# An antibody Fv against an Actinomycetota cupin

The target is a cupin from Actinomycetota, its residues written without a prefix: MAGVEARSFDTPDETRTPDKTKIDVVRMGTTSAARFAFEPGWKWSECIKPVAGTESCQSRHVGVAESGRMHIVHEDGTEQEIGPGQAYVIEPGHDAWVVGDEGFVGFEFESRAAEEYAKDGHVREALERRRNLAWIPA

The starting Fv, with heavy (H:) and light (L:) chains each numbered sequentially, is: VH: EVQLQESGAELVRPGTSVKMSCKAAGYTFTNYSMGWVKQRPGHGLEWIGDIYPGHGYINYNEKFKGKATLTADTSSSTAYMQLSSLTSEDSALYYCARIEYDGGRYLAYWGQGTLVTVSA VL: DIVMTQSPASLSASVGETVTITCRASENVKNRLTWYQQKQGKSPQLLVYNAANSAEGVPSRFSGSGSGTQFSLKINSLQPEDFGSYYCQHDFGKQRTFGTGTKLEIK

Here is the predicted structure of the unmutated complex.
């Protein structure tokens, strides 16, 4: 492993596109980073919940907002908006939405949300069961 | 400039309902939450609840669930609060206020208040 | 529920004096505390948010401090327009509870 590695999110290792969402993931050894882009009208409970299968987002987010505004409601009742230049931590158990007509762009590090959002319904249980071990996908 | 114009004073009887309005101007109504605050002499300020007109999300103070109902009409840029089953305890000045989340949470712009008097 | 208690409940002071108003939370509210000023017959106005951040246009003689459960609003060199009522409010968790209030009167 080199003493320094740098990657561009314009040439990501993975790109995932749930509803109104674009996630570009770069991997640098054991570290990963992701650029999240959410379109206007994005709301976790409308765009991600149908494929996540939980009542609220259970991912912990640590990142920095580059552009746009995102409103967060945590199940403990605390609310906050995040916007350009702000660092954030969002604990599991929240809903969120893009505020206004500008999309939201944020960068997150060591975020399980990139993986959880990317596991959604655009990926399917490939398979049929008779010939091998089969189960019902969720 | 941001302006919040509340409806006029109400003199109402116990057991009835009242609905007051808060007309917003000078900003995009659906981009900001609107809070409601009660002020009764000797009791200071009490938070009633917030509504986000963009998605219709509402967060009530538990004490006011069943008493207050928050709604919004995006076509008229107007937030509403209805108080039901009025008693003398509901006699108060009621404010609407636009909530800011820029680095914190605070009530940055306030209406002038709606005075509700509940009298037998 | 988190109880917000202000001290003193009322205070008499002269123009030019320095006063300190306190707000105590019964549980840790981190820095999620806001101060409002309300002049007689007027709507409340924002002074300080996040415990110590002065709002736009607020004179530098107002300063907030504290975290957790203990918070203070200090007013240096009182001016005639500073008399009125002061309220803290937390927004931690489910609640958006105002303090009990402090009335600042001319001595």
């Amino acid at each position: 492993m080199a003493g320094v590695e740098a990657r561009s999110f314009d040439t990501p290792d993975e790109t995932r596109t749930p509803d109104k969402t674009k996630i570009d993931v770069v991997r640098m050894g054991t570290t990963s980073a992701a650029r999240f882009a959410f379109e206007p009208g994005w709301k976790w409970s409308e765009c991600i919940k149908p494929v996540a299968g939980t009542e609220s987002c259970q991912s912990r987010h640590v990142g920095v907002a580059e552009s746009g505004r995102m409103h967060i409601v945590h199940e403990d009742g605390t609310e906050q908006e995040i916007g350009p230049g702000q660092a954030y931590v969002i604990e599991p158990g929240h809903d969120a939405w893009v505020v206004g007509d500008e999309g939201f762009v944020g960068f997150e590090f060591e975020s399980r949300a990139a993986e959880e959002y990317a596991k959604d319904g655009h990926v399917r249980e490939a398979l049929e069961r008779r010939r091998n071990l089969a189960w019902i996908p969720a | 400039e941001v302006q919040l114009q509340e409806s006029g004073a109400e003199l109402v009887r116990p057991g009835t309902s009242v609905k007051m309005s808060c007309k917003a101007a000078g900003y995009t109504f659906t981009n900001y939450s609107m809070g409601w605050v009660k002020q009764r002499p000797g009791h200071g300020l009490e938070w009633i609840g917030d509504i986000y007109p963009g998605h219709g999300y509402i967060n009530y103070n538990e004490k006011f669930k069943g008493k207050a109902t928050l709604t919004a009409d995006t076509s008229s840029s107007t937030a509403y609060m209805q108080l039901s089953s009025l008693t003398s305890e509901d006699s108060a000045l009621y404010y609407c206020a636009r909530i800011e989340y820029d680095g914190g949470r605070y009530l940055a712009y306030w209406g002038q208040g709606t005075l509700v008097t509940v009298s037998a | 529920d988190i109880v917000m208690t202000q001290s003193p409940a009322s205070l008499s002071a002269s123009v030019g004096e320095t006063v300190t108003i306190t707000c105590r939370a019964s549980e840790n509210v981190k820095n999620r505390l806001t101060w409002y000023q309300q002049k007689q017959g007027k709507s409340p106005q924002l002074l300080v948010y996040n415990a110590a951040n002065s709002a736009e246009g607020v004179p530098s003689r107002f300063s907030g401090s504290g975290s957790g459960t203990q918070f203070s609003l200090k007013i240096n060199s009182l001016q005639p327009e500073d008399f009125g009522s002061y309220y803290c409010q937390h927004d931690f968790g489910k609640q958006r509870t105002f303090g009990t209030g402090t009335k600042l009167e001319i001595k």

Every structure and binding outcome described here is a computed prediction, not a measurement.

Mutant 1. Incorporating H:N31D, H:Y57H, H:E100D and H:A108P is predicted to boost affinity. In CDR-H2, histidine takes over the tyrosine's packing against target strand residues V73 and W97. In CDR-H1, H:D31 settles against V99, which the asparagine only grazed, while the two CDR-H3 changes make no lasting contact. Elsewhere, H:Y52 gains packing on the target's H71 and a hydrogen bond to W97, and H:Y101 and L:R32 lose their hydrogen bonds to E79. No single change can be credited, and all four pass into the parent sequence.

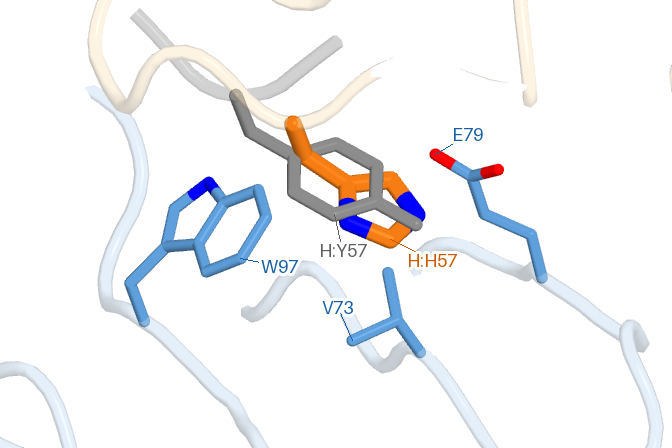
H:Y57H beside V73, E79 and W97, with the old side chain gray, the new one orange and target residues blue. The close-ups each come from a single predicted structure, whose polar contacts are dashed; a bond that most other predictions lack is treated as absent in the text.

Mutant 2. If the binder undergoes H:H57I and L:K94T, its complex is predicted to form far less readily. No reliable placement on the target emerges. Short, branched side chains may match neither the histidine's flat face on V73 and W97 nor the reach of the CDR-L3 lysine along D76 and G77. The parent sequence stands.

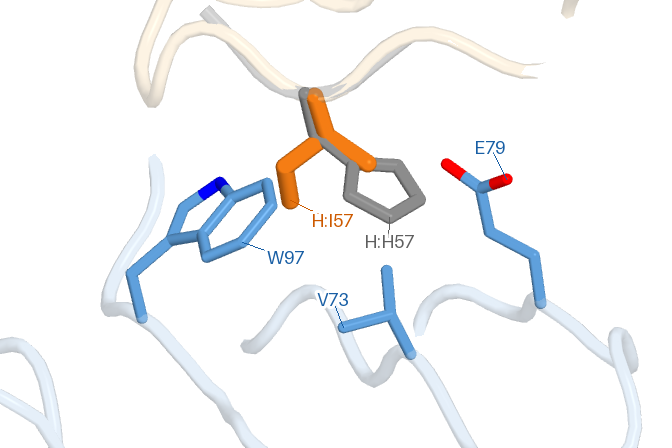
H:H57I overlaid on the parent's pose, with V73, E79 and W97.

Mutant 3. If we introduce H:Y52E, H:Y101L and L:R32L, we expect much looser binding. The model finds no dependable pose, and the changes are dropped. H:Y52 lies against H71 and W97, and H:Y101 in CDR-H3 spans H71, E79, Q80 and E81, whereas L:R32 only brushes Q80. Losing both rings, and adding an acid near an acidic surface, is a plausible cause.

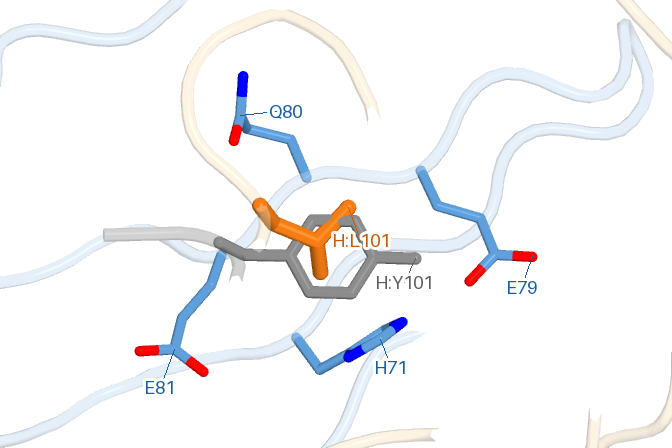
H:Y101L with H71, E79, Q80 and E81.

Mutant 4. The pair H:H57Y and H:L107K seems, in the prediction, to hurt binding severely. It yields no trustworthy complex and is set aside. Tyrosine at H:57 packs on V73 and W97 in the starting design, so the ring alone is an incomplete explanation. H:L107 has no stable target contact, but a charge there might disturb CDR-H3.

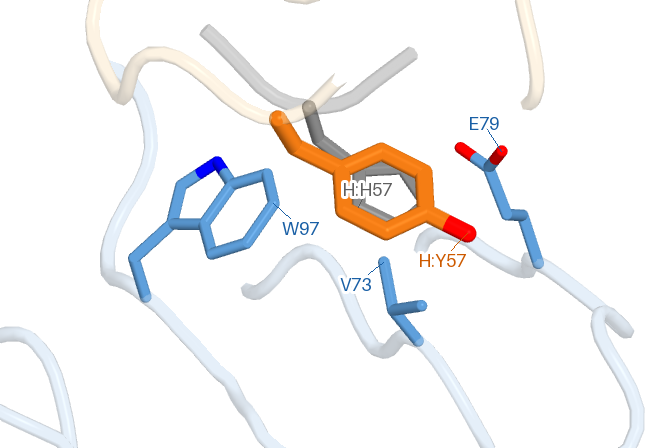
H:H57Y with V73, E79 and W97.

Mutant 5. Next to the parent sequence, the mutant with H:H55M, H:Y101H, H:G104S and L:G93L is predicted to bind far worse. Its position is unresolved, and it is discarded. H:H55 rests on K43 and W97, and methionine lacks its flat ring, while histidine at H:101 offers less surface than tyrosine. Side chains may also crowd H:G104, whose backbone bonds to Q80, and L:G93, which skims G77 and T78.

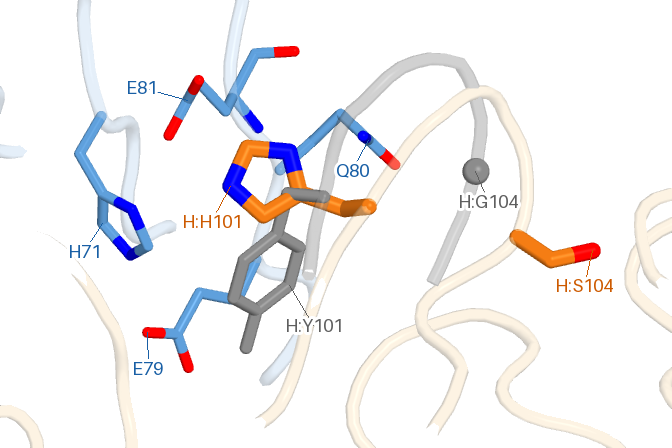
H:Y101H and H:G104S overlaid on the parent's pose, with H71, E79, Q80 and E81.

Mutant 6. Incorporating H:Y52N, H:H55I, H:G104Q and L:K94N is predicted to reduce affinity sharply. No convincing pose remains, so the parent is kept. Two of the rings around W97 disappear, along with the glycine beside Q80 and the lysine beside D76. Any of these losses could matter.

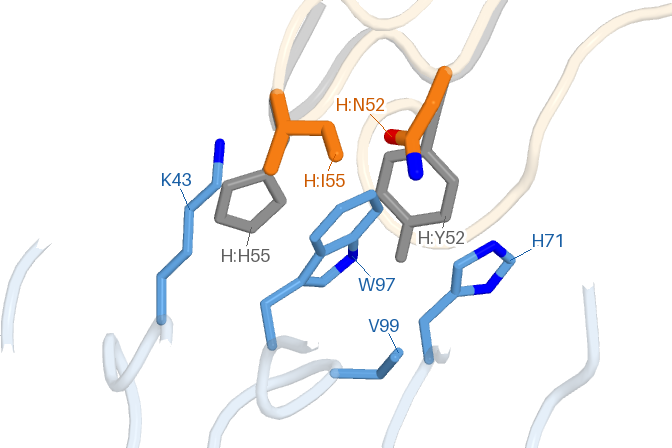
H:H55I and H:Y52N overlaid on the parent's pose, with K43, H71, W97 and V99.

Mutant 7. With H:H55F and H:H57Y, the modelled complex forms far less readily. The binder cannot be placed with confidence, and neither change is kept. Both positions remain aromatic, which suggests that aromaticity alone is insufficient beside W97. The compact size or polar nitrogens of histidine may count too.

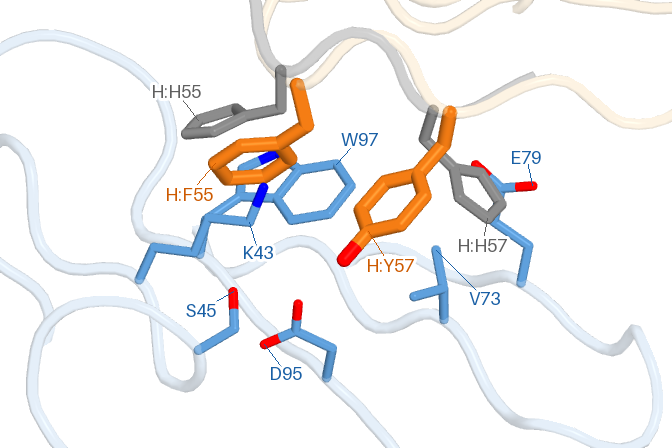
H:H55F and H:H57Y overlaid on the parent's pose, with K43, V73, E79, W97 and neighboring residues.

Mutant 8. If we introduce H:Y101R, L:R32Y and L:K94Y, the prediction is much looser binding. The pose becomes uncertain and the mutant is dropped. Arginine might seem suited to E79 and E81, but it may not reproduce the tyrosine's broad packing. The light chain meanwhile gives up two positive charges, one beside D76.

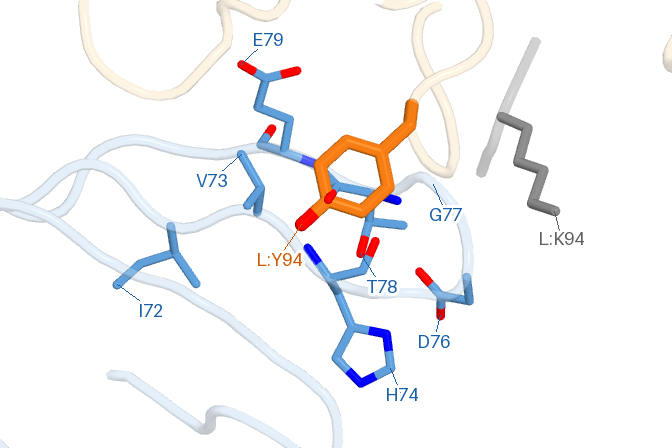
L:K94Y overlaid on the parent's pose, with the target stretch around D76 and G77.

Mutant 9. Combining H:Y101G and H:G103K appears to hurt predicted binding badly. No credible complex is found, and the parent stays. Glycine removes the entire side chain that covers H71 and E79 through E81, probably a serious loss. The lysine adds bulk where H:G103 only just reaches Q86.

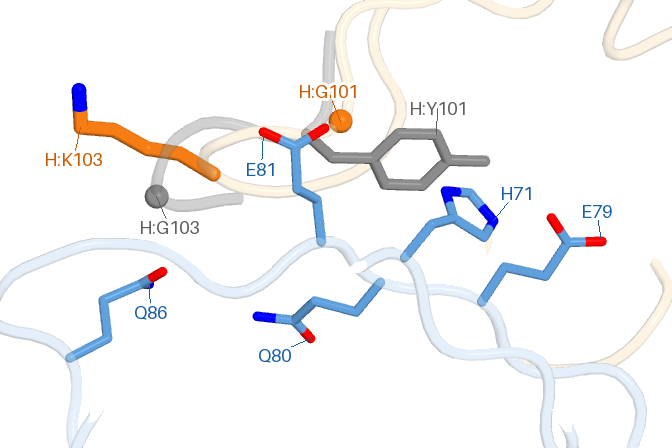
H:Y101G and H:G103K with H71, E79, Q80, E81 and Q86.

Mutant 10. Compared with the parent sequence, the H:S33Y, H:H55F and L:R96Y mutant is expected to bind far worse. It has no reliable pose and is not retained. H:S33 sits at the edge of contact with H71 and E79, as L:R96 does with G77 and E79. Large rings may not fit there, and the mutant also loses a positive charge near E79 and the histidine on K43 and W97.

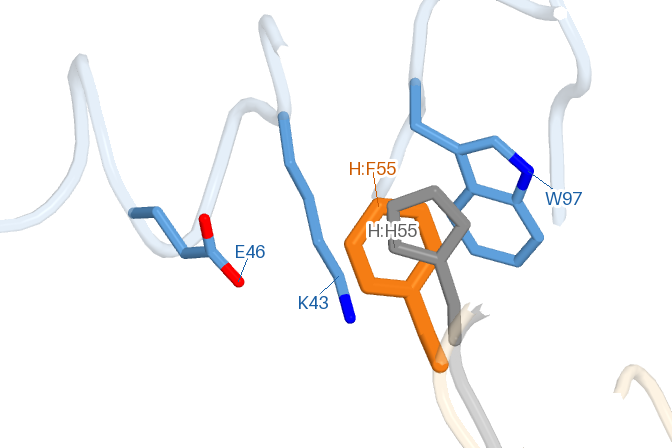
H:H55F overlaid on the parent's pose, with K43, E46 and W97.

Mutant 11. Incorporating H:D31N, H:H57Y, H:I99L and H:P108A is predicted to reduce affinity. Three of these restore starting residues, and the pose shifts. H:N31 hydrogen-bonds to the target's G100 and D101, and H:Y57 bonds to E79 while still packing on V73 and W97. Neither CDR-H3 change makes a lasting contact. H:Y52 moves toward V98 and V99, losing its packing on H71 and its bond to W97. The new bonds apparently do not make up for the shift, and the parent is retained.

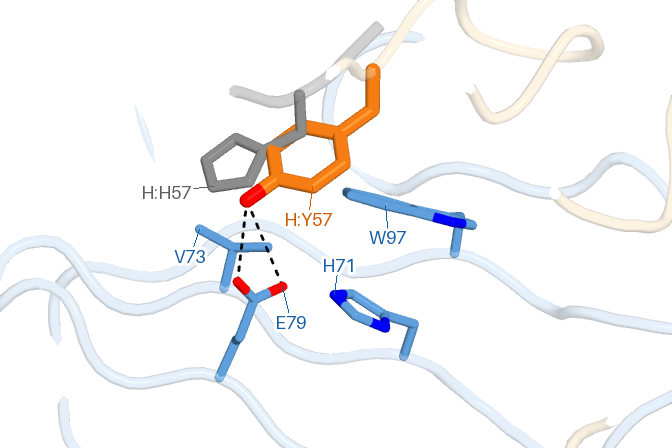
H:H57Y with H71, V73, E79 and W97.

Mutant 12. If the binder undergoes H:S33F, H:D50E and H:Y52N, the complex is expected to form much less readily. No firm pose results, and the changes are abandoned. H:D50 already lies close to the like-charged E79, and a longer acid could worsen that repulsion. Phenylalanine may crowd H71, while asparagine cannot supply the tyrosine's ring against W97.

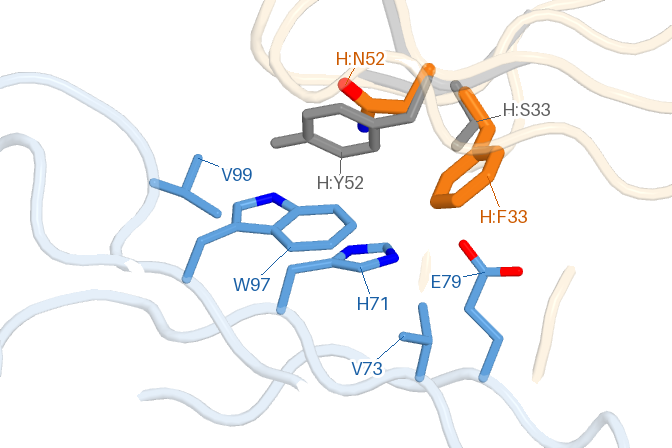
H:Y52N and H:S33F overlaid on the parent's pose, with H71, V73, E79, W97 and V99.

Mutant 13. Introducing H:Y52N and H:H55F gives much looser predicted binding. The model cannot settle on a placement, so the parent stands. Both changes affect CDR-H2 residues that contact W97, suggesting that this patch is sensitive and that phenylalanine at H:55 does not compensate for the ring lost at H:52.

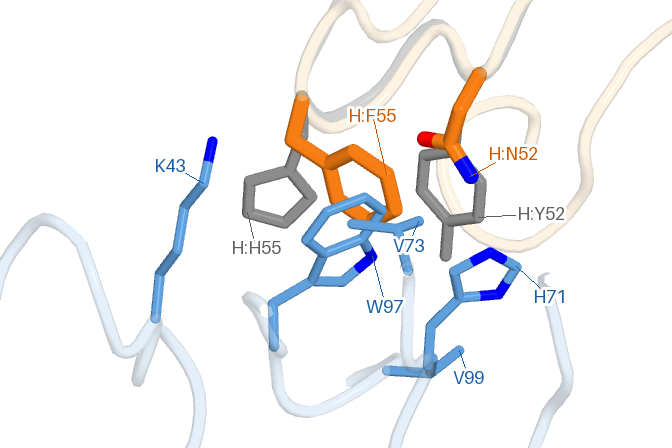
H:H55F and H:Y52N overlaid on the parent's pose, with K43, H71, V73, W97 and V99.

Mutant 14. The set H:D31G, H:Y52F and H:Y101N seems to hurt modelled binding greatly. It lacks a dependable pose and is discarded. Phenylalanine keeps the ring at H:52 but lacks the hydroxyl available for bonding to W97. The other changes remove the side chain on V99 and the ring across E79 to E81, so the hydroxyl cannot be singled out.

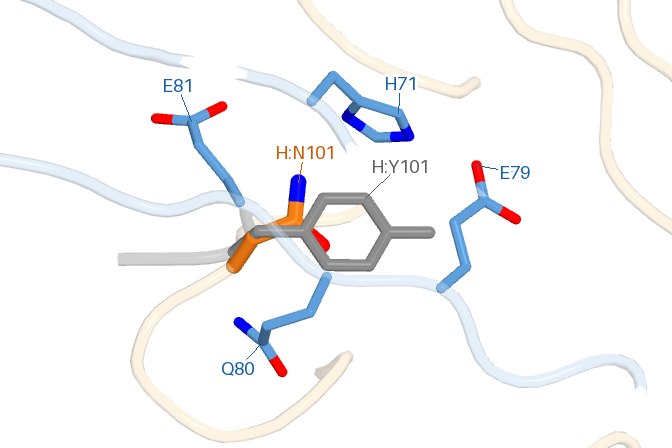
H:Y101N overlaid on the parent's pose, with H71, E79, Q80 and E81.

Mutant 15. Next to the parent sequence, the H:G56D and H:D102S mutant is predicted to bind better. Neither old residue holds a target contact, nor does H:D56, while H:S102 lightly touches E81. Removing an acid near that glutamate may ease repulsion. H:H57 now packs on and hydrogen-bonds to E79, and H:H55 trades packing on K43 for a backbone hydrogen bond to it. The bonds from H:Y52 to W97 and from H:G104 to Q80 are lost. Both changes join the parent sequence.

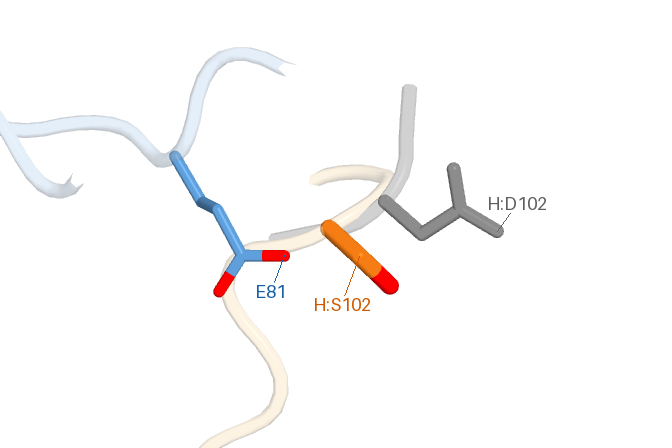
H:D102S with E81.

Mutant 16. Incorporating L:R32A, L:S54L and L:D91Y is predicted to boost affinity. These positions, one in each light-chain CDR, make no persistent target contact before or after. L:R96 gains a hydrogen bond to the backbone of G77, perhaps because its loop settles differently, but the contacts explain little more. All three changes are carried forward.

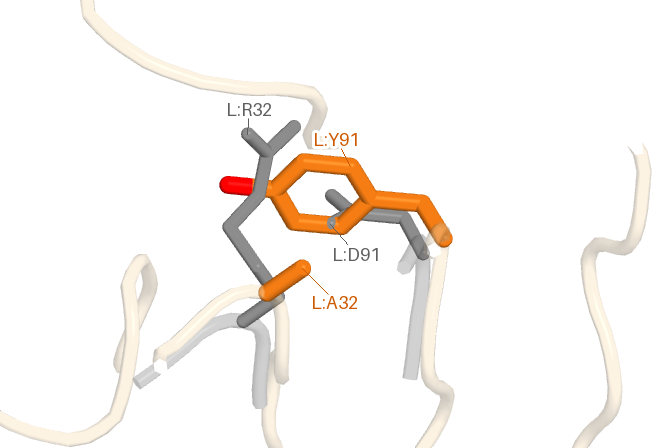
L:R32A and L:D91Y, with no target residue close enough to be drawn.

Mutant 17. If the binder undergoes H:D31N, H:H55N, H:H57Y and L:N31R, its complex is predicted to form far less readily. H:N31 only grazes V99 and G100, where the aspartate packed and hydrogen-bonded. H:N55 keeps contact with W97 but loses the bond to K43, and H:Y57 keeps V73 and W97 but lets go of E79. H:Y52 also leaves H71. L:R31 makes no lasting contact, and a new salt bridge from L:R96 to E79 apparently cannot offset these losses. The parent is kept.

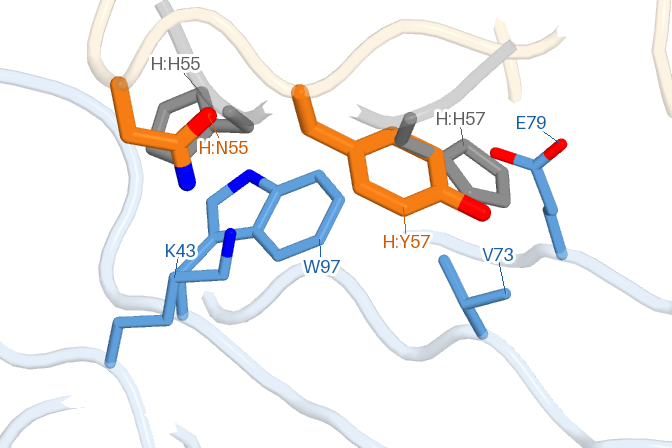
H:H57Y and H:H55N with K43, V73, E79 and W97.

The best design is mutant 16, which also carries the changes of mutants 1 and 15. It has a confidently modelled interface and is predicted to bind far better than the starting Fv.

Its sequence is: VH: EVQLQESGAELVRPGTSVKMSCKAAGYTFTDYSMGWVKQRPGHGLEWIGDIYPGHDHINYNEKFKGKATLTADTSSSTAYMQLSSLTSEDSALYYCARIDYSGGRYLPYWGQGTLVTVSA VL: DIVMTQSPASLSASVGETVTITCRASENVKNALTWYQQKQGKSPQLLVYNAANLAEGVPSRFSGSGSGTQFSLKINSLQPEDFGSYYCQHYFGKQRTFGTGTKLEIK

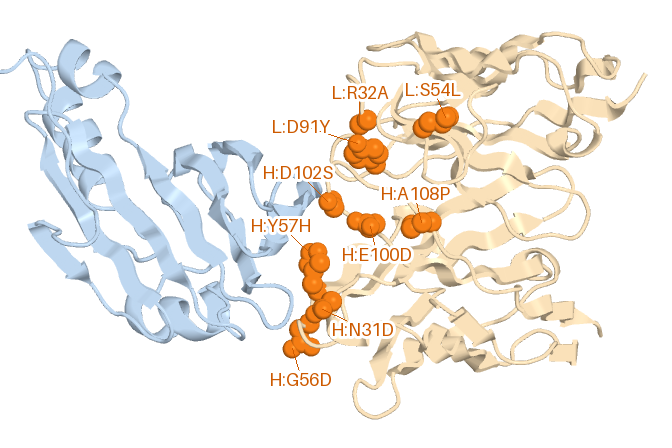
The final complex, with the target pale blue, the binder pale orange and side chains that differ from the start as orange spheres.

The predictions favor a binder that covers the target's H71, V73 and W97 with rings while offering hydrogen bonds to E79. Tyrosine is preferred at H:52, against H71 and W97, and at H:101, across H71 and E79 to E81. Compact, polar histidines suit H:55 and H:57, flanking W97 and reaching K43 and E79 respectively. H:N59 also bonds to E79, H:D31 holds V99 and G100, and the long, basic L:K94 and L:R96 meet the D76–G77 turn.

The predictions disfavor replacing those rings, even with other aromatics, adding bulk at H:33, H:103, H:104 or L:93, and lengthening the acid at H:50 near E79. Because every mutant combines changes, these preferences are inferences from groups. The modelled gains come with keeping the central rings and altering mostly residues that have little or no direct contact with the target.